Side-chain preferences of a minibinder against a Campylobacter EexN family lipoprotein

A tryptophan at the start of a helix is the most distinctive residue of this site on the target, an EexN family lipoprotein from an unclassified Campylobacter. All structures here are predicted, and every change in binding is computed from them, not measured.

Target sequence: MKRILTLSLVAAVGFGLSGCWEEDPRTVEYFAANWSIAVDRVGECNKMERMSEKTAKDCANAKTAVREDMERTEREIIALKRNASKYVLDFIHYYDSHGKFVPDIQSMTKLPIPIKVDDTICVDFAIKNENELEIKSTSYCEIAFKKYIGTHEAGQLRNSKNKGKIIIK

Starting minibinder, 71 residues: MMTKEEQLAKLYDMLSGYITLYAQLAEELKETTSPKDRKEIKRFMRKADAKIKVTEELIVQISEEIAKEEQ

Backbone model:
Amino acid sequence: MKRILTLSLVAAVGFGLSGCWEEDPRTVEYFAANWSIAVDRVGECNKMERMSEKTAKDCANAKTAVREDMERTEREIIALKRNASKYVLDFIHYYDSHGKFVPDIQSMTKLPIPIKVDDTICVDFAIKNENELEIKSTSYCEIAFKKYIGTHEAGQLRNSKNKGKIIIK
Amino acid sequence: MMTKEEQLAKLYDMLSGYITLYAQLAEELKETTSPKDRKEIKRFMRKADAKIKVTEELIVQISEEIAKEEQ
Repeated sequence: MKRILTLSLVAAVGFGLSGCWEEDPRTVEYFAANWSIAVDRVGECNKMERMSEKTAKDCANAKTAVREDMERTEREIIALKRNASKYVLDFIHYYDSHGKFVPDIQSMTKLPIPIKVDDTICVDFAIKNENELEIKSTSYCEIAFKKYIGTHEAGQLRNSKNKGKIIIK
Repeated sequence: MMTKEEQLAKLYDMLSGYITLYAQLAEELKETTSPKDRKEIKRFMRKADAKIKVTEELIVQISEEIAKEEQ
């Protein structure tokens, strides 16, 4: 059961007609910018048996903001895992073609550098010397996500016939 | 343009929300019997916990940056 993150709002039959005045629904953008209010509202909404149309919309918007935040993080992690080997392959191909790594790391791949999750640097890249490129997990991502670049890709490079090395930390 | 102080305030708001979300999910888990649904709630609890830790690290980082600039 996913009442907090995936449930559509089911209003109880018998909306109250307590008056002509009700607060206007807050937007998804408002809840995204006011996270604790959004989460508190979701909790409130899950306890309601009846909702006015405006309250139901406010609740739906709060739930949408919470769901979109969690799903965005998940999408970013999935994309990181999908692209991990492509980063390594881009650097291998560049080294094979040019005989060296270069300080402008972004010029060696079409993929974005650095890699961010939740608008925070998660994987960064550094040139140790022209023959050694380092791929580093920040403590942010090691604490939060445990794994994101597979040791298989690193193992393939270490067994490469070229002199370049990609170091994974 | 958001100042570092404004970023910090937003991070504290996010932290409070993730802690509350974790607690709400834990309460939902107590009432859930379906193994499939329990697995999914636990998955979201792990993600909320990860976001708490991430947010705490960002707060520390930005707080240190503010302190360094003031000295």

The binder's first helix meets that tryptophan, Trp35, with Asp13, Met14 and Tyr18, then continues past the target's Val39 toward Ile4. The binder's second helix lays Arg43, Lys47 and Lys51 along the target's helical stretch from Asp69 to Glu74. Each candidate is made from, and compared with, the best design so far, called the incumbent. All mutations are in the binder.

(1) With aspartate in place of Gly17, glutamine in place of Lys51 and aspartate in place of Glu57, predicted affinity falls. In the starting design, Gly17 lies close to the target's Trp35, Ser36 and Val39, Lys51 forms salt bridges with its Asp69 and Asp118, and Glu57 grazes its Ile143. The candidate cannot be placed reliably, so its contacts are unknown, and no single mutation can be blamed. The starting design remains the incumbent.

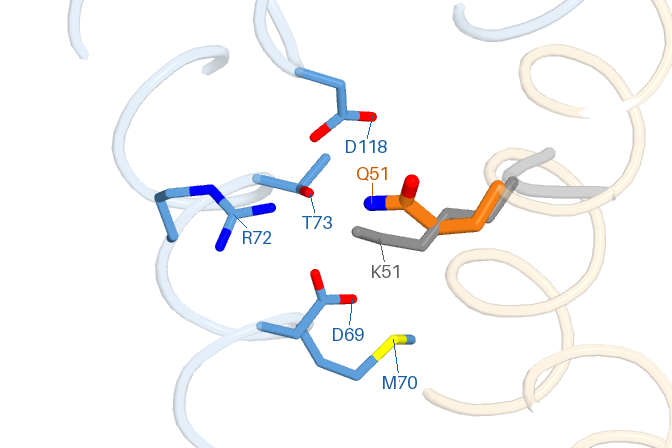
Glutamine (new, orange) in place of Lys51 (old, gray) is laid onto the earlier pose, with target Asp69, Met70, Arg72, Thr73 and Asp118 in blue. Here and below, any dashes link polar atoms that lie close in one sampled model; a bond that most other predictions lack is treated as absent in the text.

(2) Tyrosine in place of Met14, methionine in place of Gln24 and leucine in place of Lys47 make predicted affinity rise sharply. Tyr14 rests against the target's Trp35, as the methionine did. Position 24 trades contact with target Ile4 and a hydrogen bond to the Val39 backbone for nonpolar contact with Val39, Val42 and Gly43. Position 47 keeps the target's Met70, a natural partner for leucine, and meets Thr73 instead of Glu74. This comparison cannot divide the credit, and all three mutations are carried forward.

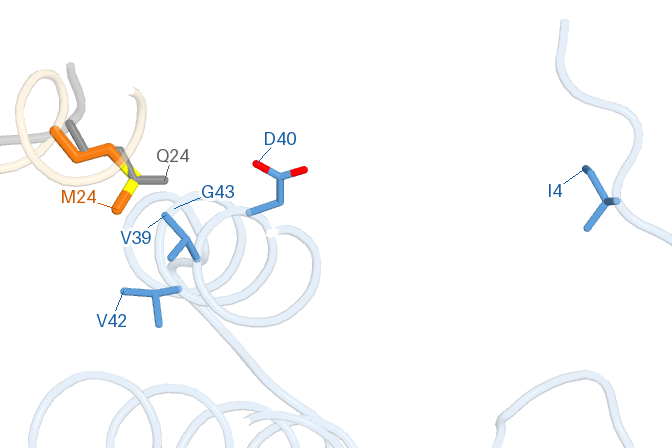
Methionine in place of Gln24 appears with target Ile4, Val39, Val42 and Gly43.

(3) Asparagine in place of Tyr18 brings a rise in predicted affinity. The tyrosine leaned on the target's Trp35 and hydrogen-bonded to its Asp69. The smaller amide hydrogen-bonds to Trp35 itself, while the binder's Tyr14, a helical turn away, takes over the bond to Asp69. The gain plausibly comes from giving both target residues a polar partner. This candidate becomes the incumbent.

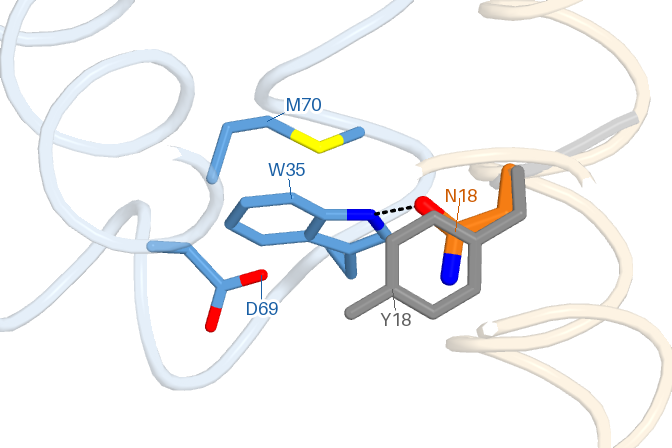
Asparagine in place of Tyr18 is shown beside target Trp35, Asp69 and Met70.

(4) The next candidate carries phenylalanine in place of Lys10, histidine in place of Gly17 and phenylalanine in place of Thr20, and its predicted affinity falls steeply. Position 10 loses its hydrogen bond to the backbone of target Ala33. His17 presses on the target's Trp35, Ser36 and Val39 and bonds to Asp40, while position 20 moves from target Val39 to Gly43. The binder's Asp13 loses its bonds to the target backbone, and its Tyr14 the bond to Asp69, losses that may outweigh the new contacts.

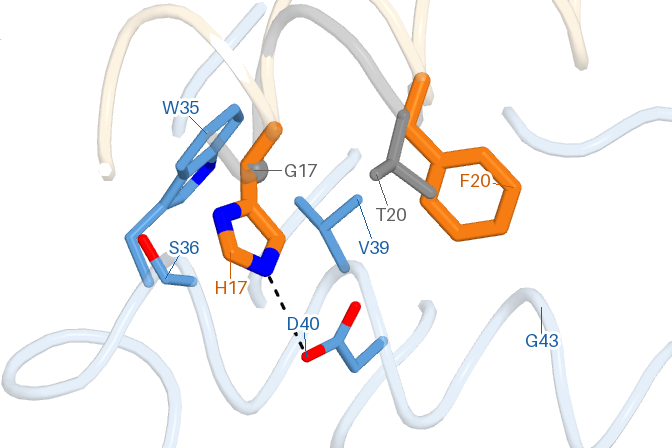
Histidine in place of Gly17 and phenylalanine in place of Thr20 appear with target Trp35, Ser36, Val39, Asp40 and Gly43.

(5) With glutamate in place of Lys51, predicted affinity falls sharply. The lysine paired with the target's Asp69 and Asp118, hydrogen-bonded to Thr73 and lay along Met70 and Tyr140. Glutamate retains only a contact with Thr73, and the binder shifts on the target. Although the target's positive Arg72 is nearby, the aspartates appear to dominate this spot and would repel another carboxylate.

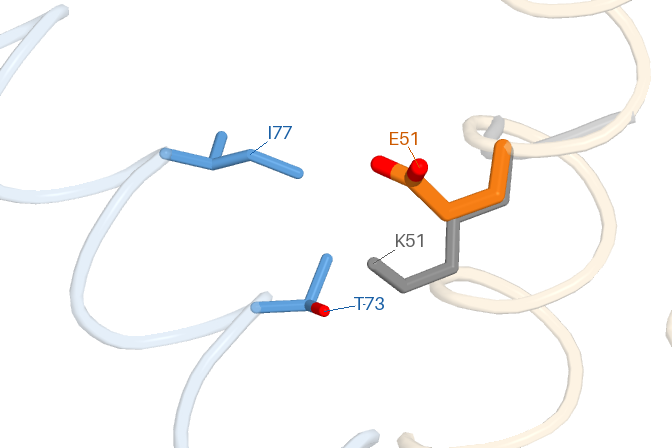
Glutamate in place of Lys51 is drawn near target Thr73 and Ile77, with the old binder laid onto the new pose.

(6) Leucine in place of Gly17 causes a large fall in predicted affinity. It makes fuller contact than glycine with the target's Trp35, Ser36 and Val39, but the binder's Lys10 and Asp13 lose their hydrogen bonds to the target backbone at Ala33, Trp35 and Ser36. Glycine probably allows the first helix a close approach that a bulky side chain obstructs, which also fits the Asp13 losses in the histidine-bearing candidate.

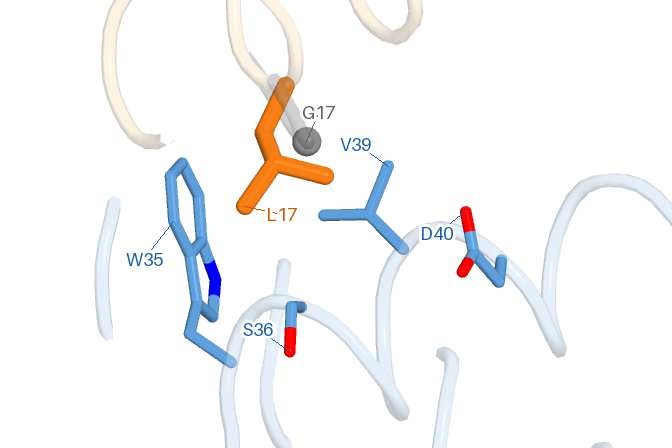
Leucine in place of Gly17 is shown with target Trp35, Ser36, Val39 and Asp40.

(7) Glutamine in place of Glu27 leaves predicted affinity essentially unchanged. The glutamate, late in the first helix, only brushes the target's Met1, and glutamine finds no lasting partner. The charge seems to matter little here, and the incumbent stands.

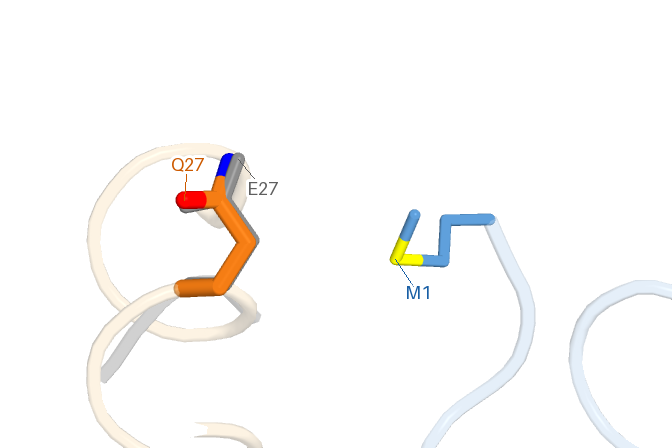
Glutamine in place of Glu27 appears with target Met1.

(8) For glutamine in place of Asp13, tryptophan in place of Glu31 and aspartate in place of Leu47, predicted affinity falls a long way. Asp13 had hydrogen-bonded to the target's Trp35 and Ser36, Glu31 had skimmed its Met1, and Leu47 had covered its Met70 and Glu74. No dependable arrangement of the new complex emerges. An aspartate beside the target's Glu74 could be repelled, but that effect cannot be separated from the others.

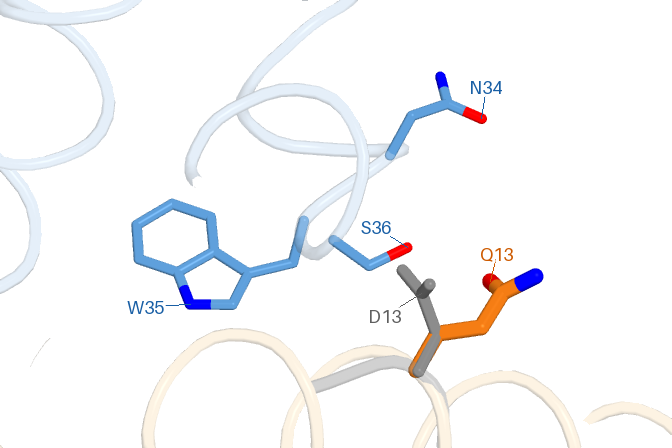
Glutamine in place of Asp13 is overlaid on the earlier pose beside target Asn34, Trp35 and Ser36.

(9) Lysine in place of Leu47 restores the starting residue, and predicted affinity falls greatly. Leucine sat against the target's Met70 and Glu74; lysine still touches Met70 and even forms a salt bridge with Glu74. Elsewhere, the binder's Arg43 gains a bridge to target Glu71, while its Glu40 loses one to target Arg3. Nonpolar cover seems worth more here than an ion pair that must compete with water. The reversal suggests that Leu47 contributed to the gain in candidate 2.

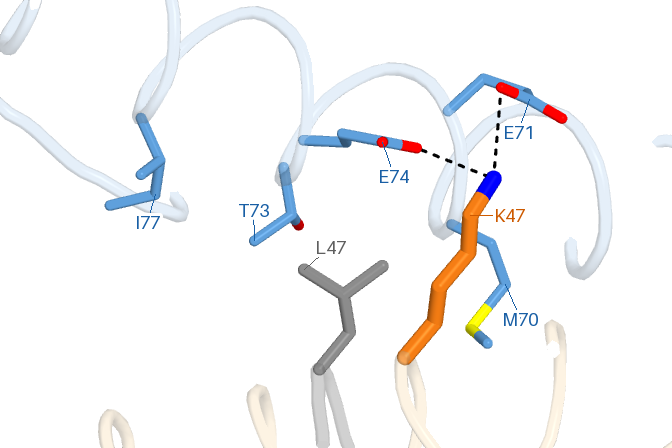
Lysine in place of Leu47 is drawn among target Met70, Glu71, Thr73 and Glu74.

(10) When the binder has leucine in place of Asp13, predicted affinity falls. The aspartate hydrogen-bonds to the backbone of the target's Trp35 and Ser36 and to the Ser36 side chain, whereas leucine hardly reaches Ser36. The binder's Lys10 and Tyr14 also lose their bonds to target Ala33 and Asp69, though Tyr14 finds Asp118. A carboxylate suits the exposed backbone amides at the start of a helix, which probably explains why a hydrocarbon of similar shape does less well.

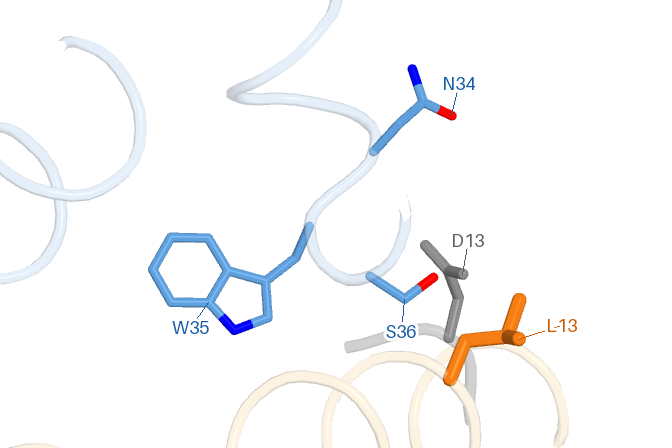
Leucine in place of Asp13 appears with target Asn34, Trp35 and Ser36.

(11) With phenylalanine in place of Glu27, predicted affinity holds about level. The faint contact with the target's Met1 gives way to no stable contact, and a few interactions lapse elsewhere without evident cost. As with glutamine, the position appears to lie outside the working interface, and Glu27 is kept.

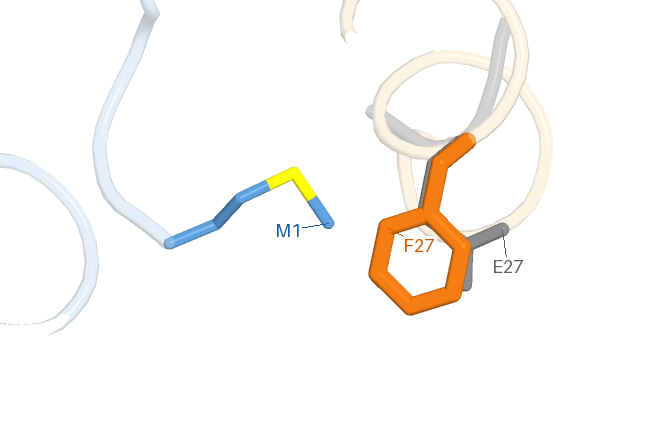
Phenylalanine in place of Glu27 is shown with target Met1.

(12) Glutamine in place of Asn18 makes predicted affinity fall. The longer side chain touches the target's Trp35 but no longer hydrogen-bonds to it, and the binder's Lys10 lets go of the target's Ala33 backbone. Since tyrosine also lacked the Trp35 bond, asparagine's advantage probably lies in presenting an amide at just the distance needed.

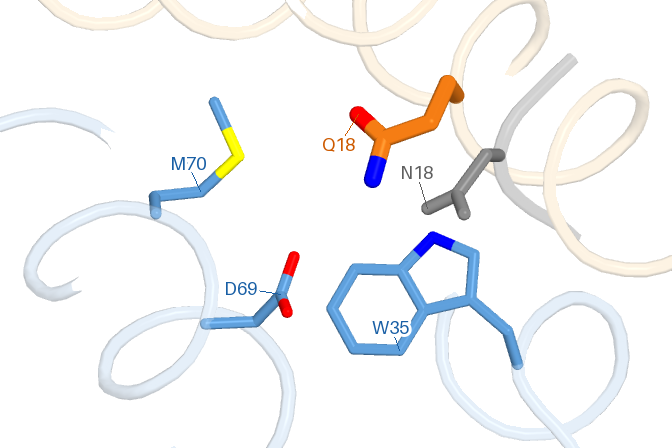
Glutamine in place of Asn18 is drawn beside target Trp35, Asp69 and Met70.

(13) Phenylalanine in place of Lys51 produces a steep fall in predicted affinity. The candidate's position on the target is uncertain, so no new contacts can be described. An aromatic ring, however, cannot reproduce the lysine's salt bridges to target Asp69 and Asp118 or its hydrogen bond to Thr73. Together with the glutamate result, this points to a need for positive charge.

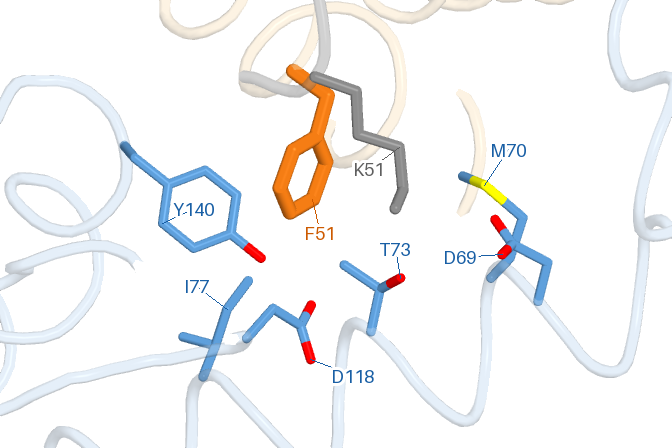
Phenylalanine in place of Lys51 appears with target Asp69, Met70, Thr73, Asp118 and Tyr140.

(14) Given glycine in place of Met24, predicted affinity scarcely moves. In the incumbent, the methionine lies against the target's Ile4, Val42 and Gly43, and glycine keeps none of these contacts. They evidently add little, something the structure alone would not suggest, and the methionine's packing is unlikely to explain the gain in candidate 2. The incumbent retains Met24.

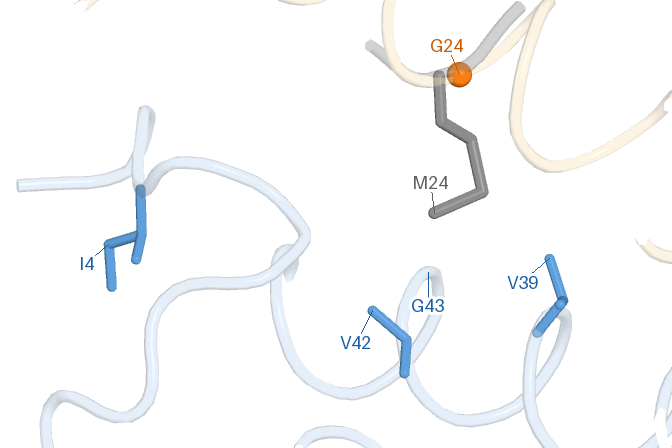
Glycine in place of Met24 is shown near target Ile4, Val39, Val42 and Gly43.

(15) Phenylalanine in place of Leu25 gives much the same predicted affinity. Leucine makes only glancing contact with the target's Ile4, while the larger ring reaches its Leu9. This edge of the site seems to accept either hydrophobic residue, and the mutation is not carried forward.

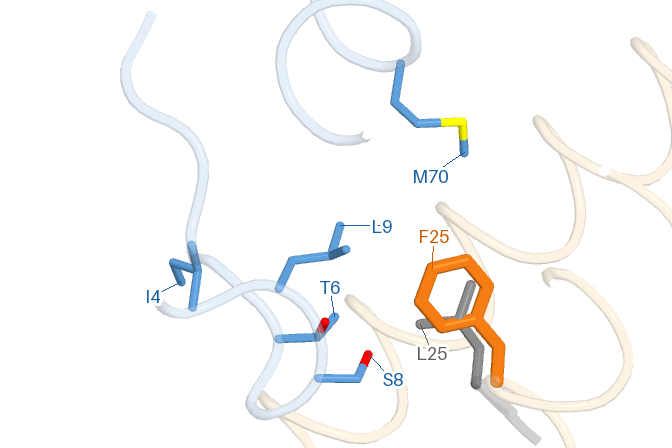
Phenylalanine in place of Leu25 appears with target Ile4, Thr6, Ser8 and Leu9.

(16) Histidine in place of Gly17, phenylalanine in place of Leu21 and tryptophan in place of Leu47 come together, and predicted affinity falls heavily. In the incumbent, Gly17 lies near the target's Trp35, Leu21 meets its Val39 and Val66, and Leu47 its Met70 and Glu74. Every replacement is larger, so crowding is plausible, but the modelled complex is too uncertain to show it. The loss of Gly17 might suffice, leaving the other mutations unjudged.

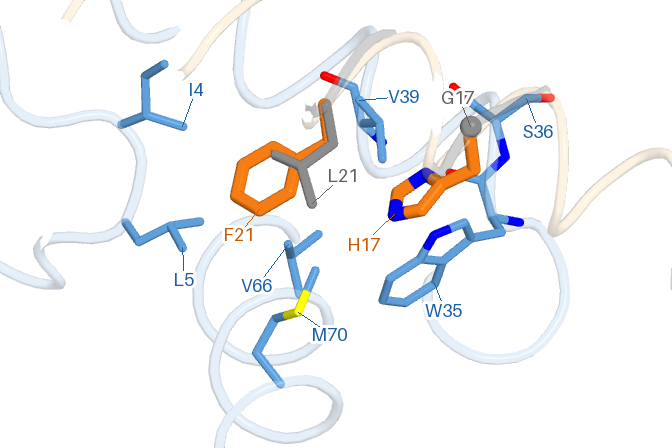
Phenylalanine in place of Leu21 and histidine in place of Gly17 are laid onto the earlier pose near target Ile4, Trp35, Val39 and Val66.

(17) With tryptophan in place of Arg43, alanine in place of Phe44 and arginine in place of Lys53, predicted affinity falls. Trp43 touches and hydrogen-bonds to the target's Glu74 where arginine made a salt bridge. Phe44 nestled against target Leu5, Arg67 and Met70, but alanine only grazes Met70. Position 53 stays at the fringe of target Ser139. The binder's Glu28 and Glu40 also lose salt bridges to target Arg3. Lost packing and lost ion pairs may both contribute.

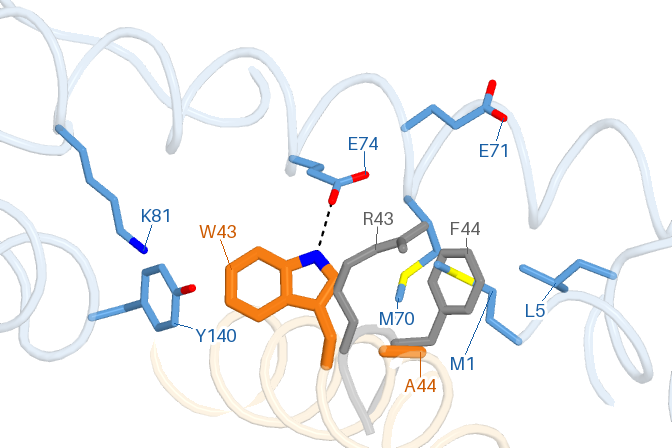
Alanine in place of Phe44 and tryptophan in place of Arg43 appear with target Leu5, Met70, Glu71 and Glu74.

The best design overall is candidate 3, which differs from the start by Tyr14, Asn18, Met24 and Leu47. Its predicted affinity is far above that of the starting design, and its interface is modelled with confidence.

Final sequence: MMTKEEQLAKLYDYLSGNITLYAMLAEELKETTSPKDRKEIKRFMRLADAKIKVTEELIVQISEEIAKEEQ

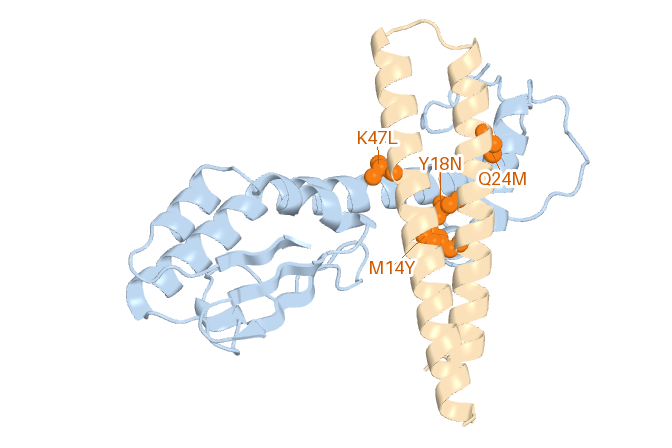
The whole final complex shows the target in pale blue and the binder in pale orange, with side chains that differ from the start as orange spheres.

Around the target's Trp35, the predictions favor a close approach and short polar side chains: glycine at binder position 17, aspartate at 13 for the exposed backbone, and asparagine at 18 for the tryptophan itself. The binder's Tyr14 links target Trp35 and Asp69, although its contribution is never isolated. On the second helix, they favor leucine at 47 over the target's Met70 and lysine at 51 for its Asp69 and Asp118. The binder's Leu21, Arg43 and Phe44 are reasonable to keep, on the weaker evidence of combined mutations, while positions 24, 25 and 27 tolerate the changes tried. The predictions argue against bulk at 17, a nonpolar residue at 13, a longer side chain at 18, charge at 47, and loss of the positive charge at 51.